Interviewer: The target is an FCD domain-containing protein from Microbacteriaceae: MADSADPMAFTTEALLATTRVSLRDAATHYLAITRACVELAARRADPSEVELIRARVHRAHGGDLRMWRRIVDDAVIELAALSQSARLTREQMRLQAELSPFFALIDQDEAEQRRRLEAMDSILNAVAEADASRAGNLVADAVAHDVTWLIDHRAELEAQ

The starting design is a 63-residue minibinder: MDPEEIDEYMSRAAEILRRYKSKGNSKSPLRTLKELVRELFEDYPEYFEDNPDIKEPFEDFLR

Predicted structure:
């Protein structure tokens, strides 16, 4: 009943209806910081440190959505910490929290969950191989896909 | 920064730091996250004076 309306449903509708330009700007800021983190991680990280992150992400398969999202989000923070920049890591955490409601919408779709895990695995590979340019490009591709998906599915998400 | 943001940073950092505790403190993610937590303590001293329970779990990691 609308009288007891889910606050999450109202927040989602308001965000999608009022923030299309703001979503692109927030995603641009998130991309800039996260790209810097993974490019530095590729230059600075020990491959064994990357493998620890990968192992945790792989154990997320089969878990419930809330646990899966937490493991993947923490993996991005750990990856940002491999940049060895506390300032970049702090900013990445803030931007992740800002975009978390949008990531949650995407992650309700099982195919998108799978795609995000594959993208994460590819980014971890690039970092482990010290390929900063590829790591950065993969982050850019993932963010662009997420933004496009949200825009393309706006009407369906607002109907919920 | 408002208190909800500080709580969120500390909660996420605590969970990640616990996972690295058994590996020792020489790994770069552990060192970077310790630095981040030190910066939060320095930036918001009144918050942590008012909320010592939030600060206490980190004191072992930072020593």
């Amino acid at each position: 009943m609308a009288d007891s309306a889910d606050p999450m449903a109202f927040t989602t509708e308001a965000l999608l209806a009022t923030t299309r330009v703001s979503l692109r700007d927030a995603a641009t800021h998130y991309l800039a910081i996260t790209r810097a983190c993974v490019e530095l991680a590729a230059r600075r990280a020990d491959p064994s440190e990357v493998e620890l992150i990968r192992a945790r992400v792989h154990r997320a398969h089969g878990g419930d959505l809330r646990m899966w999202r937490r493991i993947v989000d923490d993996a991005v923070i750990e990856l940002a910490a491999l940049s060895q920049s506390a300032r970049l890591t702090r900013e990445q955490m803030r931007l992740q929290a800002e975009l978390s409601p949008f990531f949650a919408l995407i992650d309700q779709d099982e195919a998108e969950q799978r795609r995000r895990l594959e993208a994460m695995d590819s980014i971890l590979n690039a970092v482990a191989e010290a390929d900063a340019s590829r790591a950065g490009n993969l982050v850019a591709d993932a963010v662009a896909h997420d933004v496009t998906w949200l825009i393309d599915h706006r009407a369906e998400l607002e109907a919920q | 920064m408002d208190p909800e943001e500080i709580d969120e940073y500390m909660s996420r950092a605590a969970e990640i730091l616990r996972r690295y505790k058994s590996k020792g403190n020489s790994k770069s993610p552990l060192r970077t996250l310790k630095e981040l937590v030190r910066e939060l303590f320095e930036d918001y001293p009144e918050y942590f004076e008012d909320n010592p329970d939030i600060k206490e779990p980190f004191e072992d990691f930072l020593r």

Where do they meet?

Designer: Two binder helices lie across a mostly helical site. The first faces the target's acidic D74 and E78 and the nonpolar I77 and M93, while the second runs from its E49 past A81 to R90. Every structure and every mutation's effect here is inferred from a prediction model, not measured.

Interviewer: Take Y9F/Y20N. The binder's Y9 lies against the target's R90, M93 and R94, hydrogen-bonding to the R90 backbone, and Y20 hydrogen-bonds to the target's E78. Does predicted binding survive intact?

Designer: No, it weakens sharply, and the model can't place the binder reliably. Phenylalanine lacks the hydroxyl and asparagine has much less reach, so both bonds may go, but I can't separate their effects.

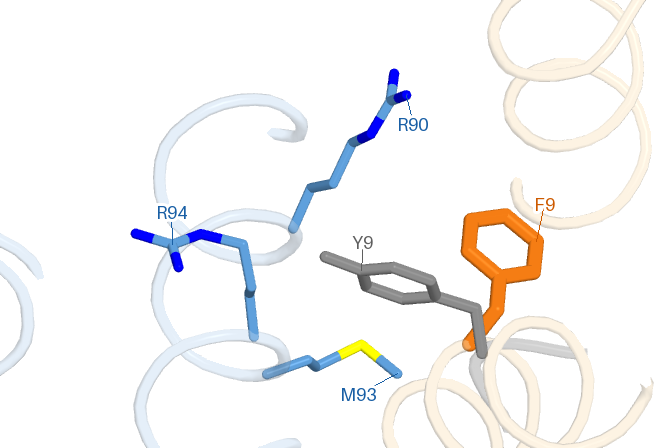
Y9F, laid onto the earlier pose beside R90, M93 and R94, with the old side chain gray, the new one orange and target residues blue. These views use one predicted model apiece and draw its polar contacts as dashes; the text goes by what most predictions agree on, which may be fewer bonds.

Interviewer: The binder's R19 forms salt bridges with the target's D74 and E78 and rests against its R56. Y44, in a binder loop, grazes the target's R90. How is modelled binding affected by R19E/Y44W?

Designer: Negatively, with no dependable pose. Putting an acid beside two target acids is the likely problem, though the tryptophan could contribute.

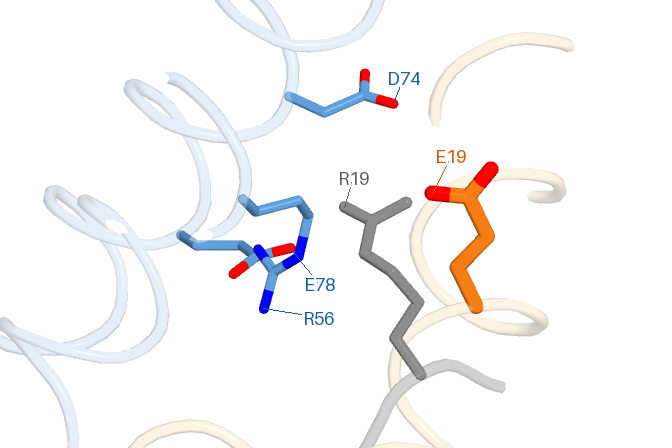
R19E beside the target's R56, D74 and E78.

Interviewer: E15Q/R19E pairs that charge reversal with a change to the binder's E15, which bridges to the target's R70 and sits near its D74. Is this mutant predicted to be the better binder?

Designer: No, worse, and its placement is again uncertain. R19E is common to both mutants, which strengthens the suspicion, although losing the R70 bridge may also matter.

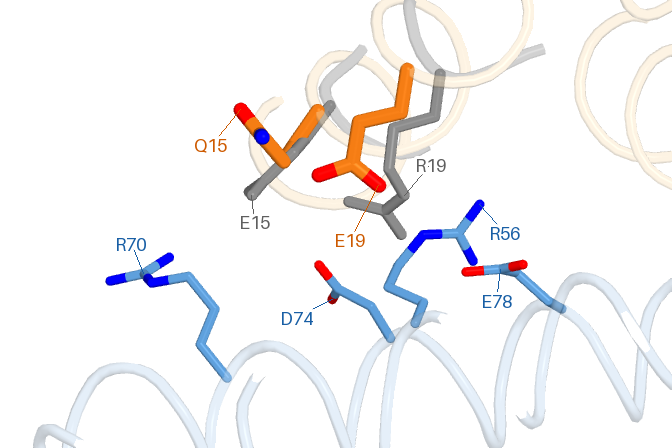
E15Q/R19E with the target's R56, R70, D74 and E78.

Interviewer: In S26A/P29R, the binder's loop residue S26 has no consistent target contact, and P29, early in the second helix, touches the target's L82. Does binding hold up in the prediction?

Designer: Yes, and it improves, so this becomes the working design. R29 forms salt bridges with the target's E49 and E78, hydrogen-bonds to the E49 backbone and lies along L52 and I53. A26 only brushes E49 and L52. A long cation between two acids is the plausible source of the gain, though the mutations aren't tested apart.

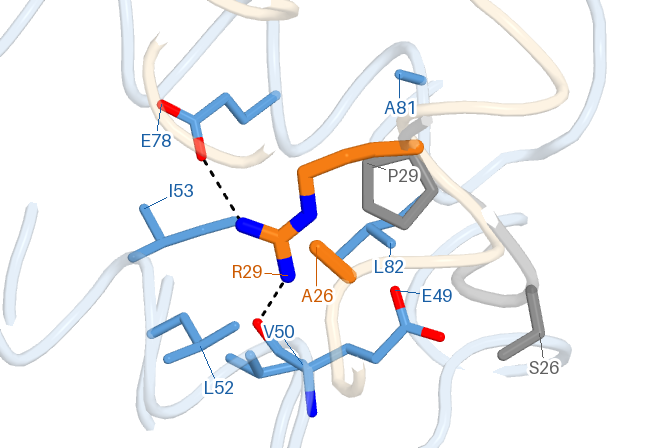
S26A/P29R near the target's E49, L52, I53, E78 and L82.

Interviewer: The binder's L33, on the second helix, makes only glancing contact with the target's A81 and T89. What does L33R do to expected binding?

Designer: It hurts badly, leaving no trustworthy pose. Such faint contacts don't explain that. Perhaps the leucine supports the binder's own core, where a charge would fit poorly.

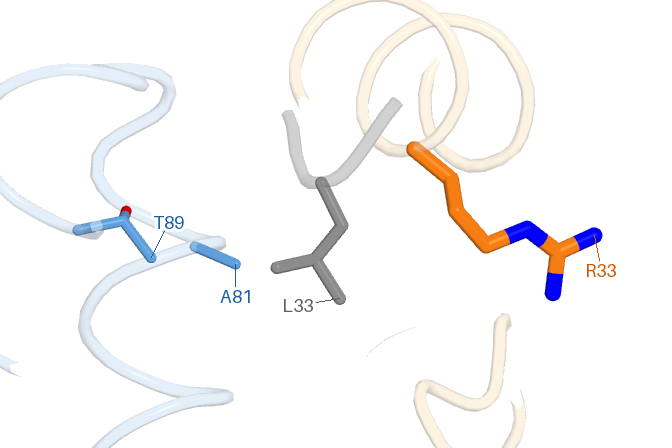
L33R, laid onto the earlier pose near the target's A81 and T89.

Interviewer: R29K/E35D changes the binder's new arginine, between the target's E49 and E78, and shortens E35, which leans on the target's A86. Is it predicted to bind better?

Designer: No, comparably, so the working design stays. K29 keeps the E78 bridge and the bond to E49's backbone but loses the E49 bridge, while D35 hardly reaches A86. Either long cation seems workable at 29.

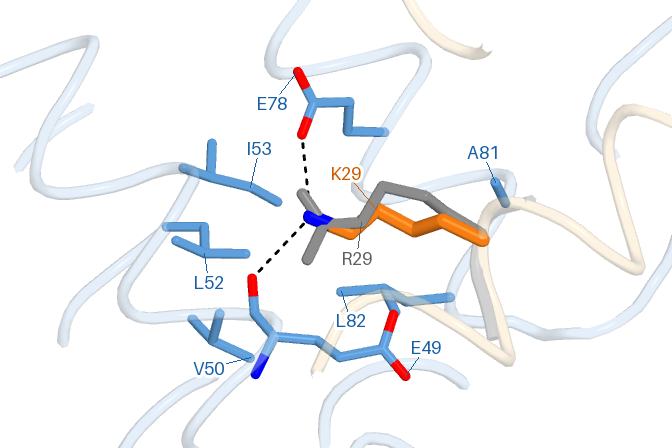
R29K among the target's E49, E78, A81 and L82.

Interviewer: The binder's E39 just skims the target's A86, R87 and R90. Does modelled binding survive E39W?

Designer: No, it falls steeply, and the model finds no convincing arrangement. An acid probably suits those two arginines, and a bulky indole may not fit there.

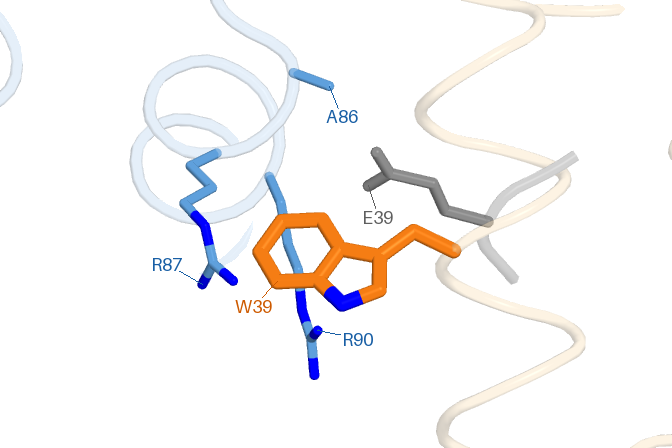
E39W beside the target's A86, R87 and R90.

Interviewer: Further along that helix, the binder's D43 has a salt bridge to the target's R90. How does D43A affect the prediction?

Designer: Negatively. Alanine makes no lasting target contact, and the binder's L40 also loses its packing against R90. The bridge may help hold that arginine against the helix.

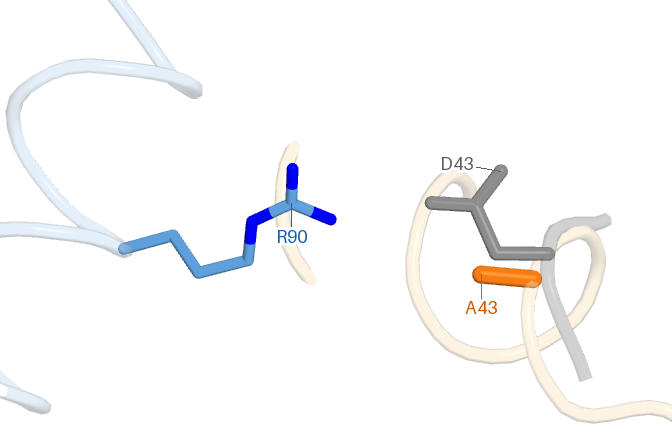
D43A opposite the target's R90.

Interviewer: For E5N/N25L, the binder's E5 lightly touches the target's R94, and its loop residue N25 rests on the target's L52. Is this predicted to be an improvement?

Designer: No, it's far worse, without a reliable pose. Losing an acid near R94 could matter, as could a disturbed loop, but the contacts don't settle which.

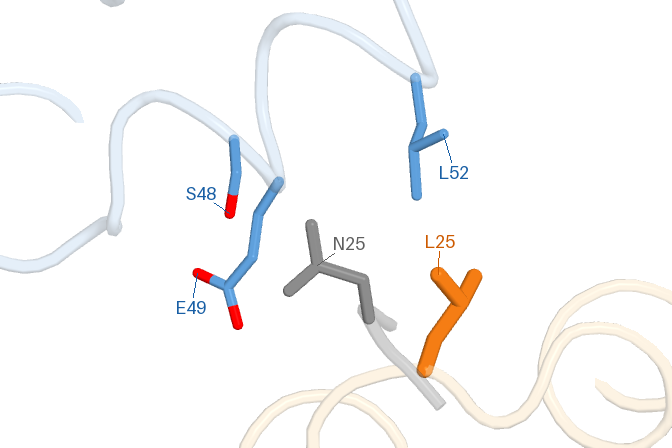
N25L near the target's S48, E49 and L52.

Interviewer: The binder's S28 starts the second helix and hydrogen-bonds through its backbone to the target's E49. Does computed binding come through S28N intact?

Designer: No, it weakens. N28 keeps that bond and adds another to E49, but the binder's R29 loses its E49 bridge and E35 slips off the target's A86. The new bond may come at the expense of more useful contacts.

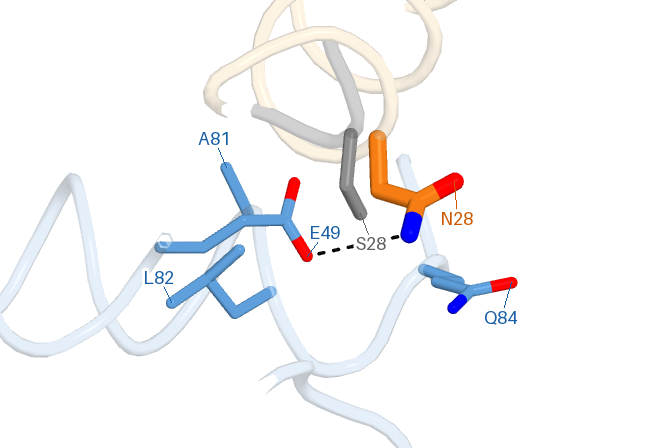
S28N with the target's E49, A81, L82 and Q84.

Interviewer: Back to the binder's R19 and its bridges to the target's D74 and E78. How is predicted binding affected by R19M alone?

Designer: Negatively. Methionine still lies against the target's R56, but both bridges are gone. Together with the glutamate mutants, this suggests that positive charge is valuable here, even with R56 nearby.

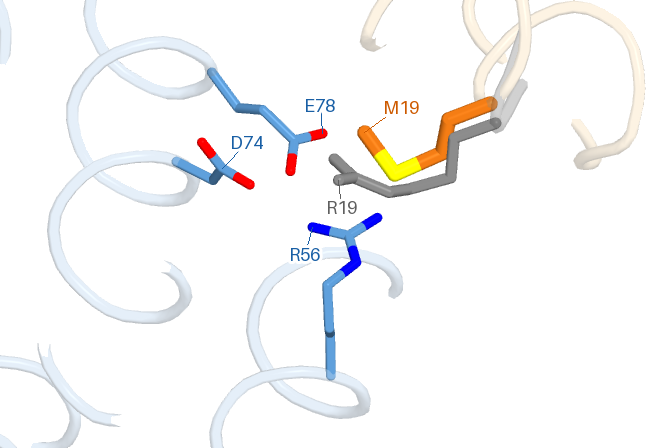
R19M beside the target's R56, D74 and E78.

Interviewer: Y9V replaces the binder's tyrosine that spans the target's R90, M93 and R94 and bonds to the R90 backbone. Is that mutant predicted to bind better?

Designer: Yes, far better, and it becomes the working design. V9 touches only M93, and the binder's R12 gives up its contacts with the target's M93 and Q96. Those losses don't explain the gain, but a smaller side chain may let the helix seat more comfortably. The tyrosine's hydrogen bond looks dispensable, so the Y9F/Y20N result may owe more to Y20N.

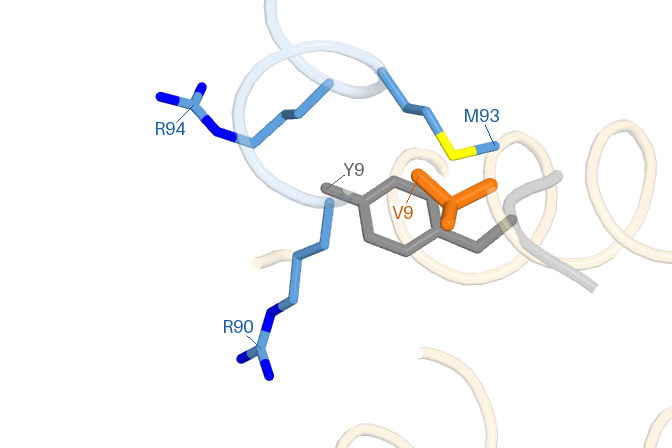
Y9V against the target's R90, M93 and R94.

Interviewer: D43E lengthens the binder's acid that pairs with the target's R90. Is predicted binding preserved?

Designer: Yes, intact but no better, so D43 stays. Glutamate makes the same salt bridge. Set beside the alanine result, that suggests charge matters more than length.

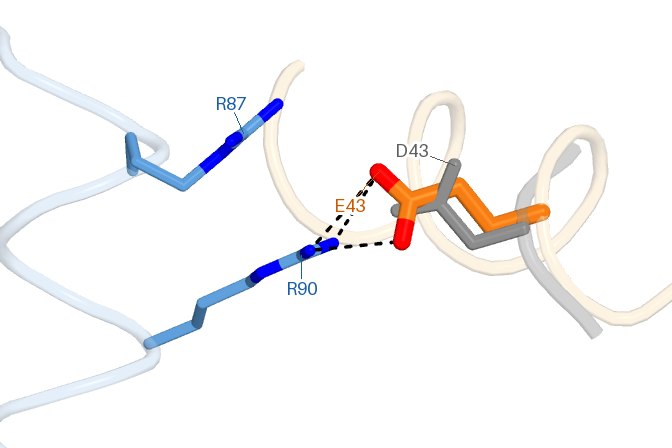
D43E near the target's R87 and R90.

Interviewer: The binder's N25 still sits on the target's L52. How is modelled binding affected by N25I?

Designer: It isn't, really, and we keep asparagine. Isoleucine also rests on L52, while the binder's R29 picks up the target's I53 and L82. A nonpolar residue is tolerated here, which hints that E5N drove the E5N/N25L drop, although leucine and isoleucine needn't behave alike.

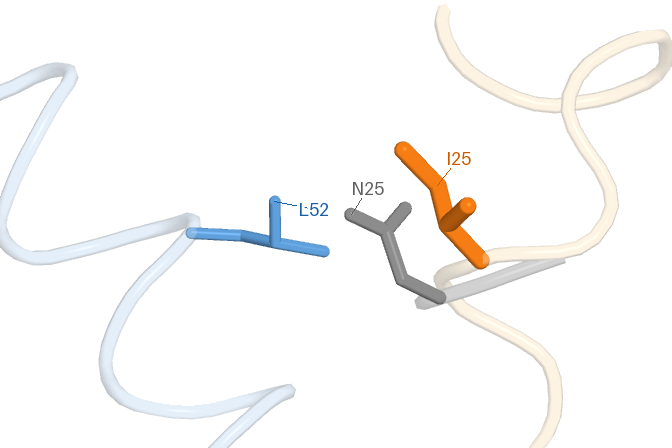
N25I beside the target's L52.

Interviewer: In E8Y/K23N, the binder's E8, on the first helix, only grazes the target's A97, and its loop residue K23 by now has no regular target contact. Is this predicted to be the better binder?

Designer: Yes, and it takes over as the working design. Y8 lies on the target's Q96 and A97 and hydrogen-bonds to Q96, whereas N23 merely brushes L52. The ring covering that extra surface is the likelier cause, but the two changes aren't separated.

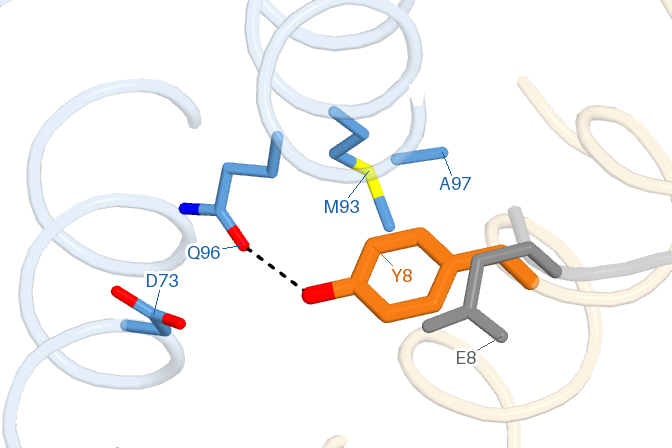
E8Y with the target's D73, M93, Q96 and A97.

Interviewer: And S28Q, where the binder's serine has its backbone bond to the target's E49? Does expected binding survive?

Designer: Yes, essentially unchanged, so serine stays. Q28 retains that bond, reaches the backbones of the target's R44 and D46, and touches A45. As with asparagine, added hydrogen bonds bring no predicted gain.

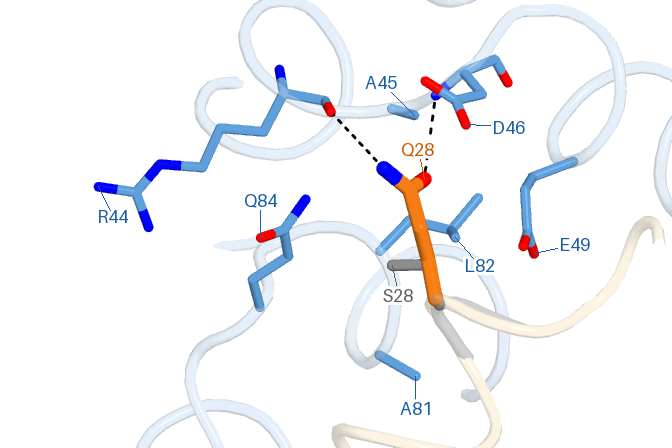
S28Q near the target's R44, A45, D46 and E49.

Interviewer: Which design comes out best overall?

Designer: The one carrying E8Y/Y9V/K23N/S26A/P29R, predicted to bind far better than the start, with a confidently modelled interface: MDPEEIDYVMSRAAEILRRYKSNGNAKSRLRTLKELVRELFEDYPEYFEDNPDIKEPFEDFLR

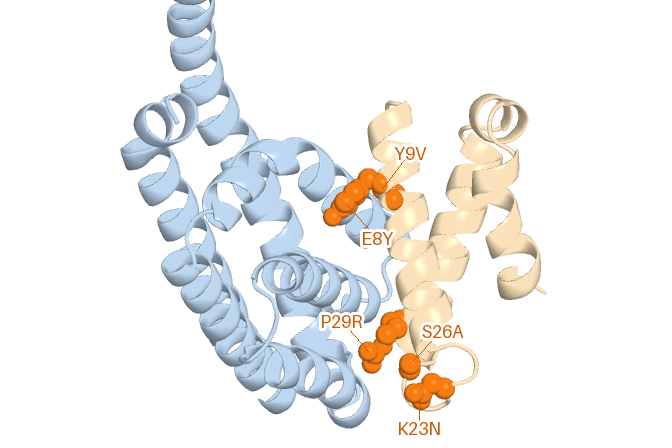
The whole final complex, with the target pale blue, the binder pale orange and the side chains that differ from the start as orange spheres.

Interviewer: So what does this target want from a binder?

Designer: The predictions favor matching charge at both ends of the site. The target's acidic E49, D74 and E78 suit long cations: arginine at binder position 19 and arginine or perhaps lysine at 29, with R12 also bridging to D74. The target's R87 and R90 suit acids, namely the binder's E39 and either aspartate or glutamate at 43. The binder's E5 likewise pairs with the target's R94.

Among the uncharged residues, they favor a small nonpolar side chain at binder position 9 against the target's M93, and probably tyrosine at 8 over its Q96 and A97. The binder's I16 and L36 supply packing and Y20 bonds to the target's E78, though none of the three is tested alone.

They argue against removing the charge at binder positions 19 or 43, and against arginine at 33, tryptophan at 39 or asparagine at 28. More contacts alone aren't a reliable guide, since the largest predicted gain comes from a mutation that gives some up.